Client: The target is EKC/KEOPS complex subunit CGI121 from Medioppia subpectinata.

Target sequence: MTKPLKCRLFLDSYETRIALYESIHNLPQILQLMQTNDNLCLINAKTVFDVNHLLCAINKSIGYKMIDKLITKQVNKEILFSLSLSKNITDSLNTFGVKPSDHTLPIIAISVDQINDTLNTYFFDQIDGKALPIESLKCLRDDSLIDRIYKLKDTSSESEKWDLIVSRLATKDII

Starting nanobody, numbered sequentially: QVQLQESGGGLVQPGGSLRLSCAASGTLSSYYLQGWYRQAPGKERELVASIIIGDITSYAESVEGRFTISRDNVKNTLYLQMNSLKPEDTAMYYCRDRKYDSWGQGTQVTVSS

In silico complex, binder last:
């Protein structure tokens, strides 16, 4: 059985768990759970370049939470906003987020919180879906969509695309 | 080691009610996805009702408004209250808990006059 990827952040003060699903059959139930639990996030896997792209967004969002500067007021929305080049919150949520009708799309499920949160422990046990190895993300992402979102050339190498994504996200808050 | 045991099935007239129970030899916990499935002869097993953490429920369209899933952590039991039963509800009913990835023997529900 495929287990969530676990990563520790901010000198082990936070833990994030990340799983990739081919589809989520009880998507409306999970979306309802998220309405009262802002440390749970669902992301359209087609929009994510790789795991590092995702970890950068999570790390930035938790950093803002720790200094009480969340732009979106909710960690899960902040993660989606941090993936986006847009300064429009609604556009960012629509691009990277998941709607009830998306039950057949590949979805990334994330939990993030301080250690000892019971829901972080059991979130993935709530999901009715086929978990895939996180390495499958590269095969499931939509390269032409990602190129449009981040203004990348299809002739660029993987490494060049990653450098551009990172640099453009880093300069979003300055410009 | 943990076995799920369904009970409460039987023969009932159309419009009648039954309450199915699912017990475990181990712990049934509200921290896990739990559900009721059914299988009619010659058909595939289908999800009827499910419940996740926070008691958030979901139902198949064919049973919504008539069936209610619930659980009692003190009694360590998952329930399916079935009202306004129809002949189309005739099937073998199974409970499942995501922690225990196995099927029990089920309990037969037969709706006929």
């Amino acid at each position: 059985m495929t287990k969530p990827l676990k990563c520790r952040l901010f000198l082990d003060s936070y833990e994030t768990r990340i799983a990739l699903y081919e589809s989520i059959h009880n998507l409306p139930q999970i979306l309802q759970l998220m309405q009262t639990n802002d440390n749970l996030c669902l992301i359209n896997a087609k929009t994510v370049f790789d795991v590092n792209h995702l970890l950068c967004a999570i790390n930035k969002s938790i950093g803002y939470k720790m200094i009480d500067k969340l732009i979106t007021k909710q960690v899960n929305k902040e993660i989606l906003f941090s993936l986006s080049l847009s300064k429009n919150i609604t556009d960012s949520l629509n691009t990277f987020g998941v709607k009830p009708s998306d039950h057949t799309l590949p979805i990334i499920a994330i939990s993030v919180d301080q250690i000892n949160d019971t829901l972080n422990t059991y979130f993935f046990d709530q999901i009715d879906g086929k978990a895939l190895p996180i390495e499958s993300l590269k095969c499931l992402r939509d390269d032409s969509l990602i190129d449009r979102i981040y203004k990348l050339k299809d002739t660029s190498s993987e490494s060049e695309k990653w450098d551009l994504i990172v640099s453009r996200l880093a300069t979003k808050d300055i410009i | 080691q943990v076995q799920l045991q369904e009970s409460g099935g039987g023969l009932v007239q159309p419009g009648g009610s039954l309450r199915l129970s699912c017990a475990a030899s181990g712990t049934l916990s509200s921290y896990y996805l739990q559900g009721w499935y059914r299988q009619a002869p010659g058909k595939e097993r289908e999800l009827v009702a499910s419940i996740i953490i926070g008691d958030i429920t979901s139902y198949a369209e064919s049973v919504e408004g008539r069936f209610t899933i619930s659980r009692d952590n003190v009694k360590n039991t998952l329930y399916l209250q079935m009202n306004s039963l129809k002949p189309e509800d005739t099937a073998m009913y199974y409970c499942r808990d995501r922690k225990y990835d196995s099927w029990g023997q089920g309990t037969q529900v037969t709706v006929s006059s």

Consultant: The structures here are models, so every effect on binding is a prediction rather than a measurement.

Client: What happens with I53->V and T57->V in the binder's CDR2? I53 rests against target L33, L119 and Q126, while T57 only grazes Q29.

Consultant: Computed binding goes down. V53 keeps a backbone hydrogen bond to Q126 but trades L119 for Y122, and V57 still just brushes Q29. The shorter valine may fill this partly hydrophobic patch less well, though either mutation could be responsible.

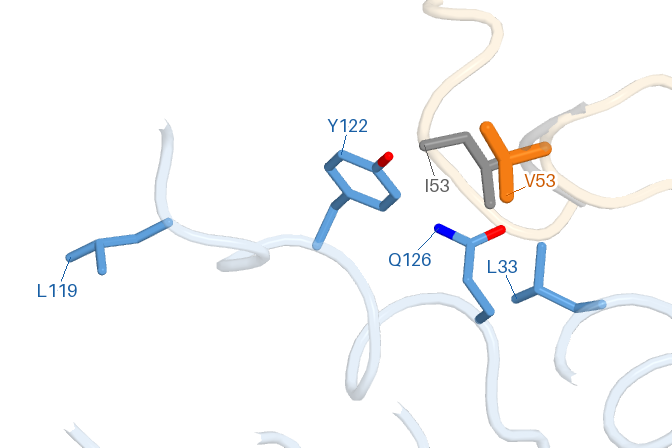
I53->V near target L33, L119, Y122 and Q126, with the old side chain gray, the new one orange and target residues blue. Throughout, dashed lines are the polar contacts of just the one model drawn; the description keeps to bonds found in a majority of the models.

Client: And Y31->S in CDR1? The tyrosine lies against target T118 and Y122, and its backbone hydrogen-bonds to Q126.

Consultant: This mutant scores below the starting design. Serine retains Y122 and the backbone bond but misses T118, and probably buries less surface than the ring.

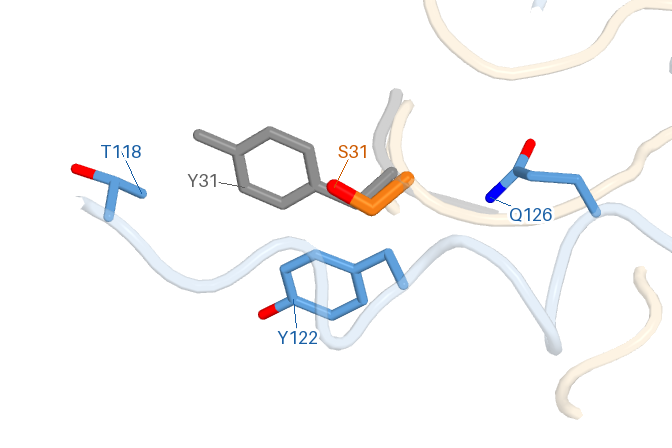
Y31->S with target T118, Y122 and Q126.

Client: Binder S50, in CDR2, hydrogen-bonds to target Q29. What does S50->E do?

Consultant: Computed binding drops sharply, and no reliable pose emerges. A longer, charged side chain may not fit where serine's small hydroxyl meets Q29.

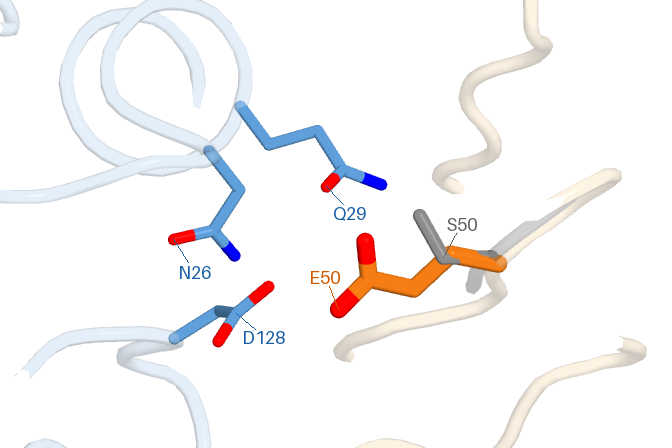
S50->E laid onto the earlier design's pose, with target N26, Q29 and D128.

Client: How about Y31->N with R98->L? Y31 contacts target T118, Y122 and Q126, while R98, in CDR3, leans on D125 and hydrogen-bonds to the I127 backbone.

Consultant: Computed binding goes up, making this the running best. N31 holds Y122 and the Q126 bond, L98 stays against D125, and binder framework residue Y37 gains a hydrogen bond to target D128. That bond may help offset losing T118 and I127, but neither mutation can take the credit alone.

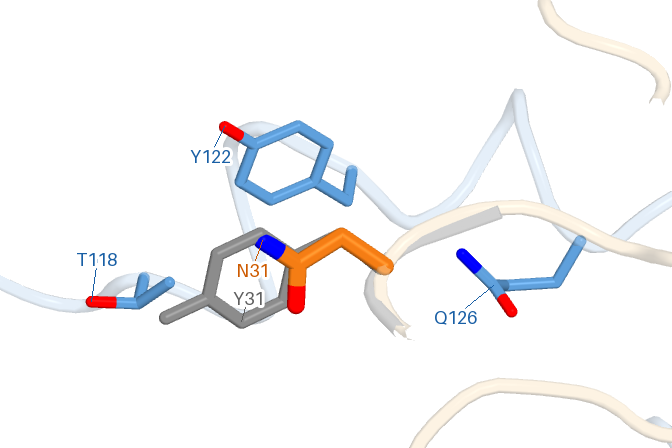
Y31->N with target T118, Y122 and Q126.

Client: From there, what about N31->M with I53->L? N31 touches target Y122, I53 touches L33, L119 and Q126, and both backbones bond to Q126.

Consultant: The pair scores far below the running best. M31 keeps its partners, but L53 retains only Q126. Binder Y32 also leaves Y122 and L98 leaves D125, although binder L33 picks up target N26. Leucine's different branching may unsettle the packing, though methionine could contribute.

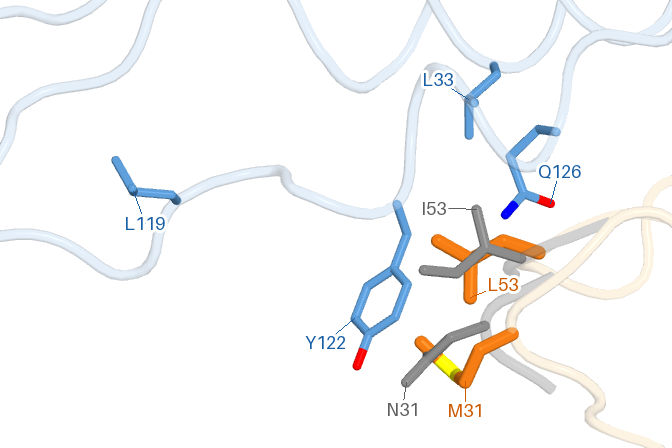
I53->L and N31->M with target L33, L119, Y122 and Q126.

Client: In CDR2, I56 sits against target Q29, Q32 and L33, with a backbone hydrogen bond to Q29. How does I56->L fare?

Consultant: It scores above the running best and replaces it. Leucine keeps the bond and the packing on Q32 and L33, while its packing on Q29 disappears, as does binder I52's on target L33. Its shape may suit this helix better, but the contacts don't explain the gain.

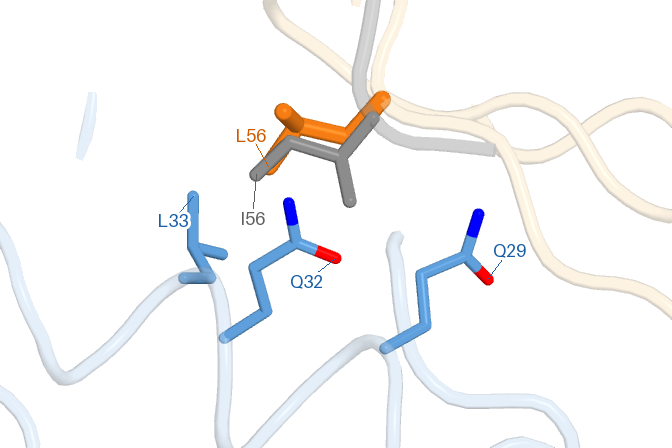
I56->L with target Q29, Q32 and L33.

Client: Binder I53 now nestles against target L33 and Q126. What comes of I53->A?

Consultant: There is a large fall in computed binding. Only the backbone bond to Q126 survives, so alanine is probably too short to supply the hydrophobic packing needed here.

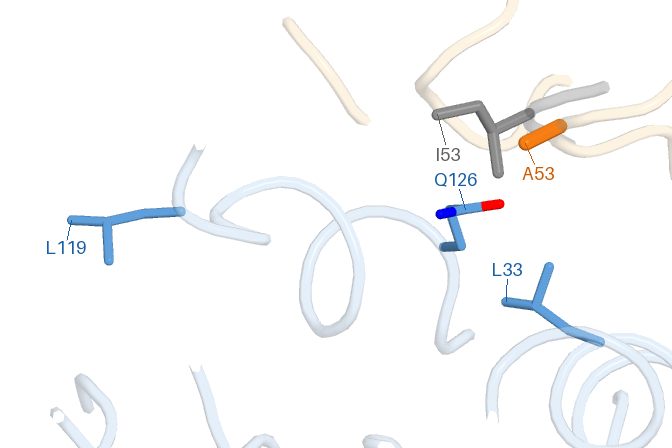
I53->A with target L33, L119 and Q126.

Client: What about S58->Q, where the CDR2 serine rests on target Q29?

Consultant: That mutant lands far below the running best, with no dependable binding arrangement. Space beside Q29 may be too tight for glutamine.

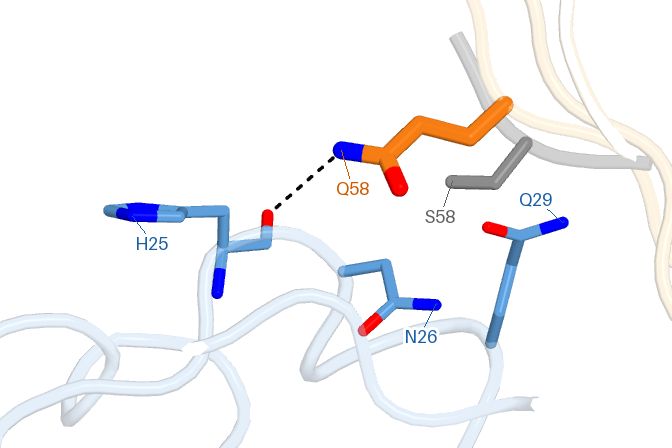
S58->Q with target H25, N26 and Q29.

Client: Binder L98 lies against target D125. Does L98->I change anything?

Consultant: Computed binding goes down steeply, and the model cannot place the binder with confidence. Isoleucine branches nearer the backbone than leucine or arginine, which might crowd the site or alter CDR3's shape.

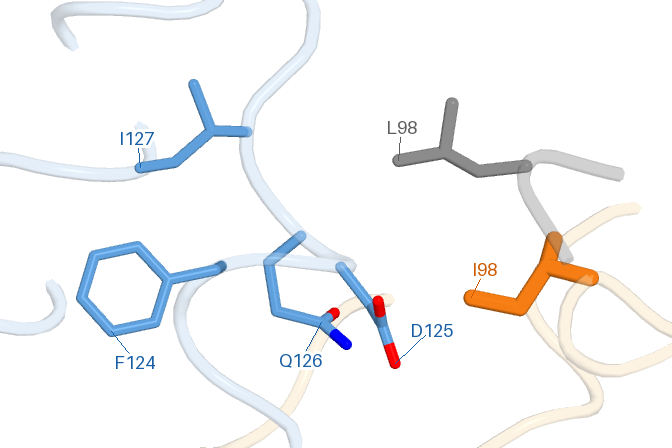
L98->I with target F124, D125, Q126 and I127.

Client: And L56->W? The leucine covers target Q32 and L33, and its backbone bonds to Q29.

Consultant: Tryptophan scores well below the running best. It reaches the same partners, so the contacts leave the drop unexplained. Its bulky ring may sit awkwardly where both aliphatic side chains fit.

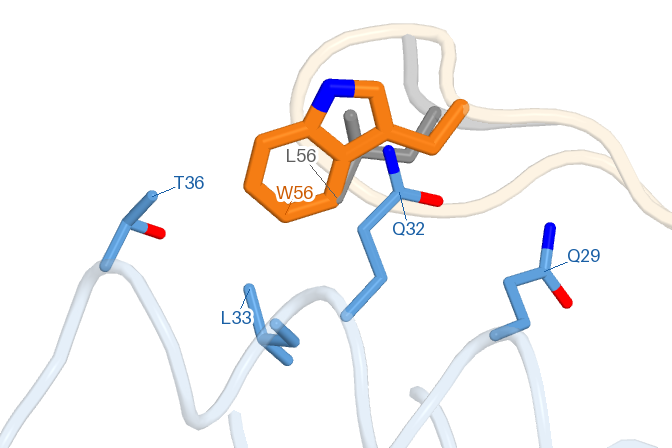
L56->W with target Q29, Q32, L33 and T36.

Client: Suppose N31->S is combined with I53->F. N31 meets target Y122, I53 meets L33 and Q126, and each has a backbone bond to Q126.

Consultant: Computed binding falls a long way, and the pose becomes uncertain. Phenylalanine may be too large here, but serine at 31 also scores lower in the starting design, so both could contribute.

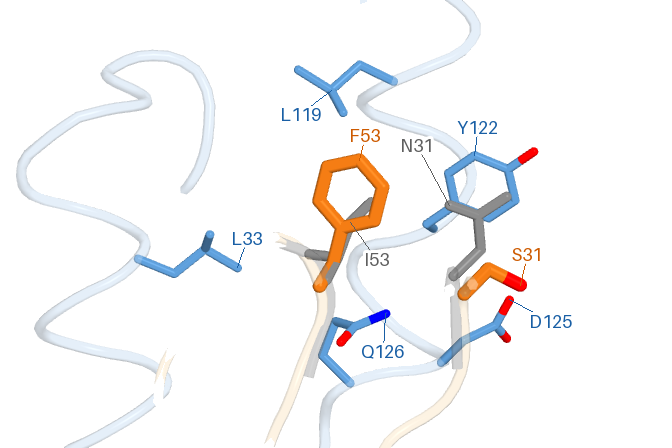
I53->F and N31->S with target L33, L119, Y122, D125 and Q126.

Client: Y32, in CDR1, presses against target Y122 and D125. What is the effect of Y32->R?

Consultant: It scores far below the running best. Arginine keeps D125 but loses Y122. Binder I52 regains target L33, yet framework L47 leaves H25 and N26, and binder R96 loses its salt bridge to D128. The aromatic ring probably helps seat the whole binder, which a positive charge near D125 cannot replace.

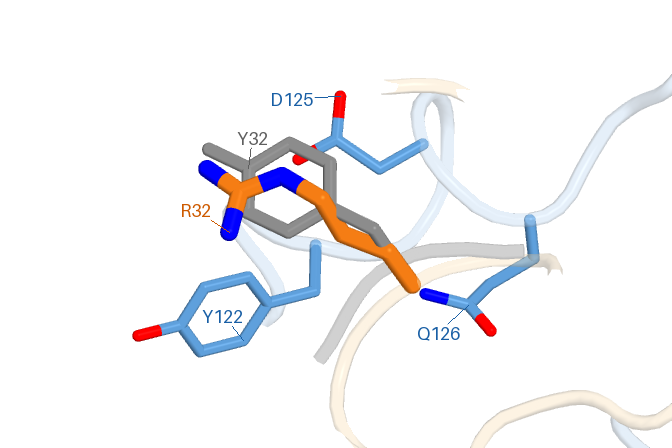
Y32->R with target Y122, D125 and Q126.

Client: How do Y32->K and I52->L do together? Y32 contacts target Y122 and D125, and I52, in CDR2, contacts Q29 and Q126.

Consultant: Down goes computed binding, by a wide margin, with no trustworthy pose. Losing the ring is a plausible cause, as with arginine, but the effect of I52->L cannot be separated out.

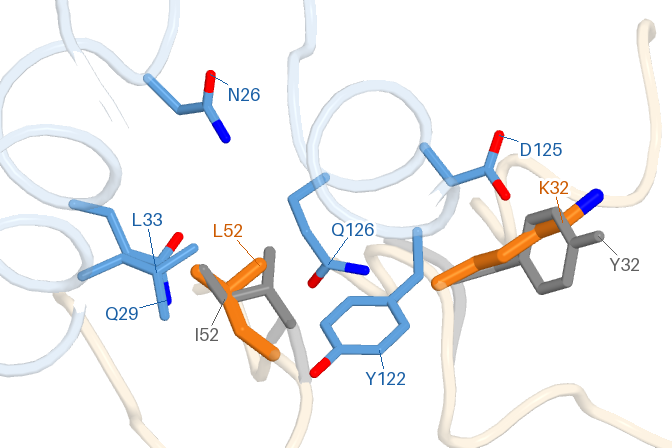
I52->L and Y32->K with target N26, Q29, L33, Y122, D125 and Q126.

Client: R96, in CDR3, forms a salt bridge with target D128. What about R96->L?

Consultant: This mutant scores much lower than the running best, and its placement is unreliable. Leucine cannot pair with the aspartate, so the charge interaction is likely important.

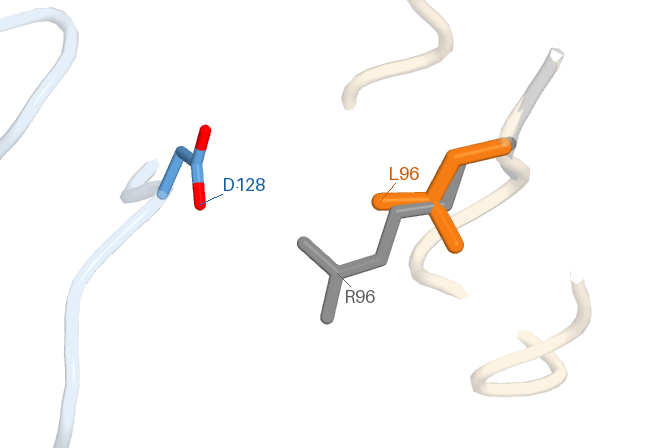
R96->L laid onto the earlier design's pose, with target D128.

Client: And S58->G, removing the binder side chain that rests on target Q29?

Consultant: Computed binding goes up, and this becomes the running best. Glycine makes only glancing contact with Q29. Given the glutamine result, relief of crowding is plausible, though backbone flexibility may also help.

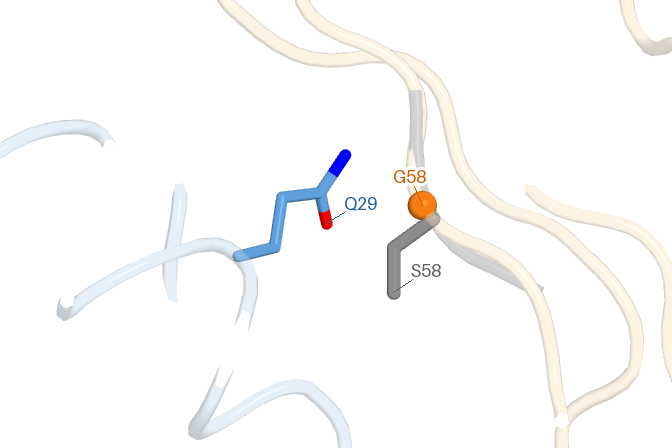
S58->G with target Q29.

Client: Which design is best overall?

Consultant: The one carrying Y31->N, I56->L, S58->G and R98->L. It scores far above the start, with a confidently predicted interface.

Its sequence: QVQLQESGGGLVQPGGSLRLSCAASGTLSSNYLQGWYRQAPGKERELVASIIIGDLTGYAESVEGRFTISRDNVKNTLYLQMNSLKPEDTAMYYCRDLKYDSWGQGTQVTVSS

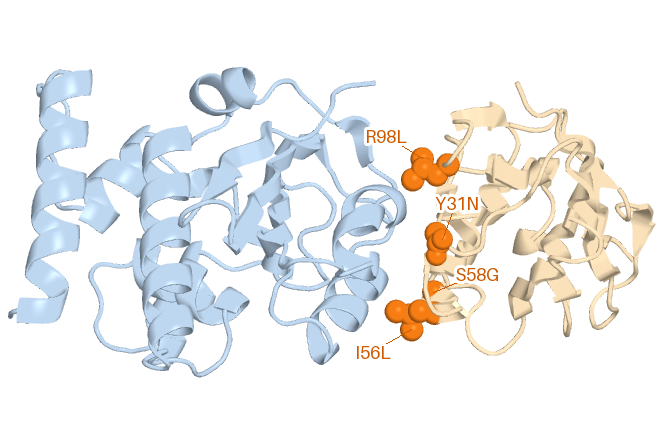
The whole final complex, with the target pale blue, the binder pale orange and side chains that differ from the start as orange spheres.

Client: So what does this target want from a binder?

Consultant: Along the target helix bearing Q29, Q32 and L33, the predictions favor medium aliphatic side chains in CDR2, particularly I53 and L56, with I52 alongside. Near Q29 they favor small residues: a hydrogen-bonding serine at 50 and glycine at 58.

At target Y122, D125 and Q126, they favor an aromatic Y32, with N31 and L98 supported as a pair. The backbones of binder 31 and 53 bond to Q126, and that of binder L33 to D125. Target D128 takes a positive R96 and a hydrogen bond from Y37, while binder L47 covers H25 and N26.

The predictions disfavor long side chains at 50 and 58, tryptophan at 56, a positive residue replacing Y32, isoleucine at 98 and losing the charge at 96. Every mutant that replaces I53 also scores lower, although only alanine is tested alone.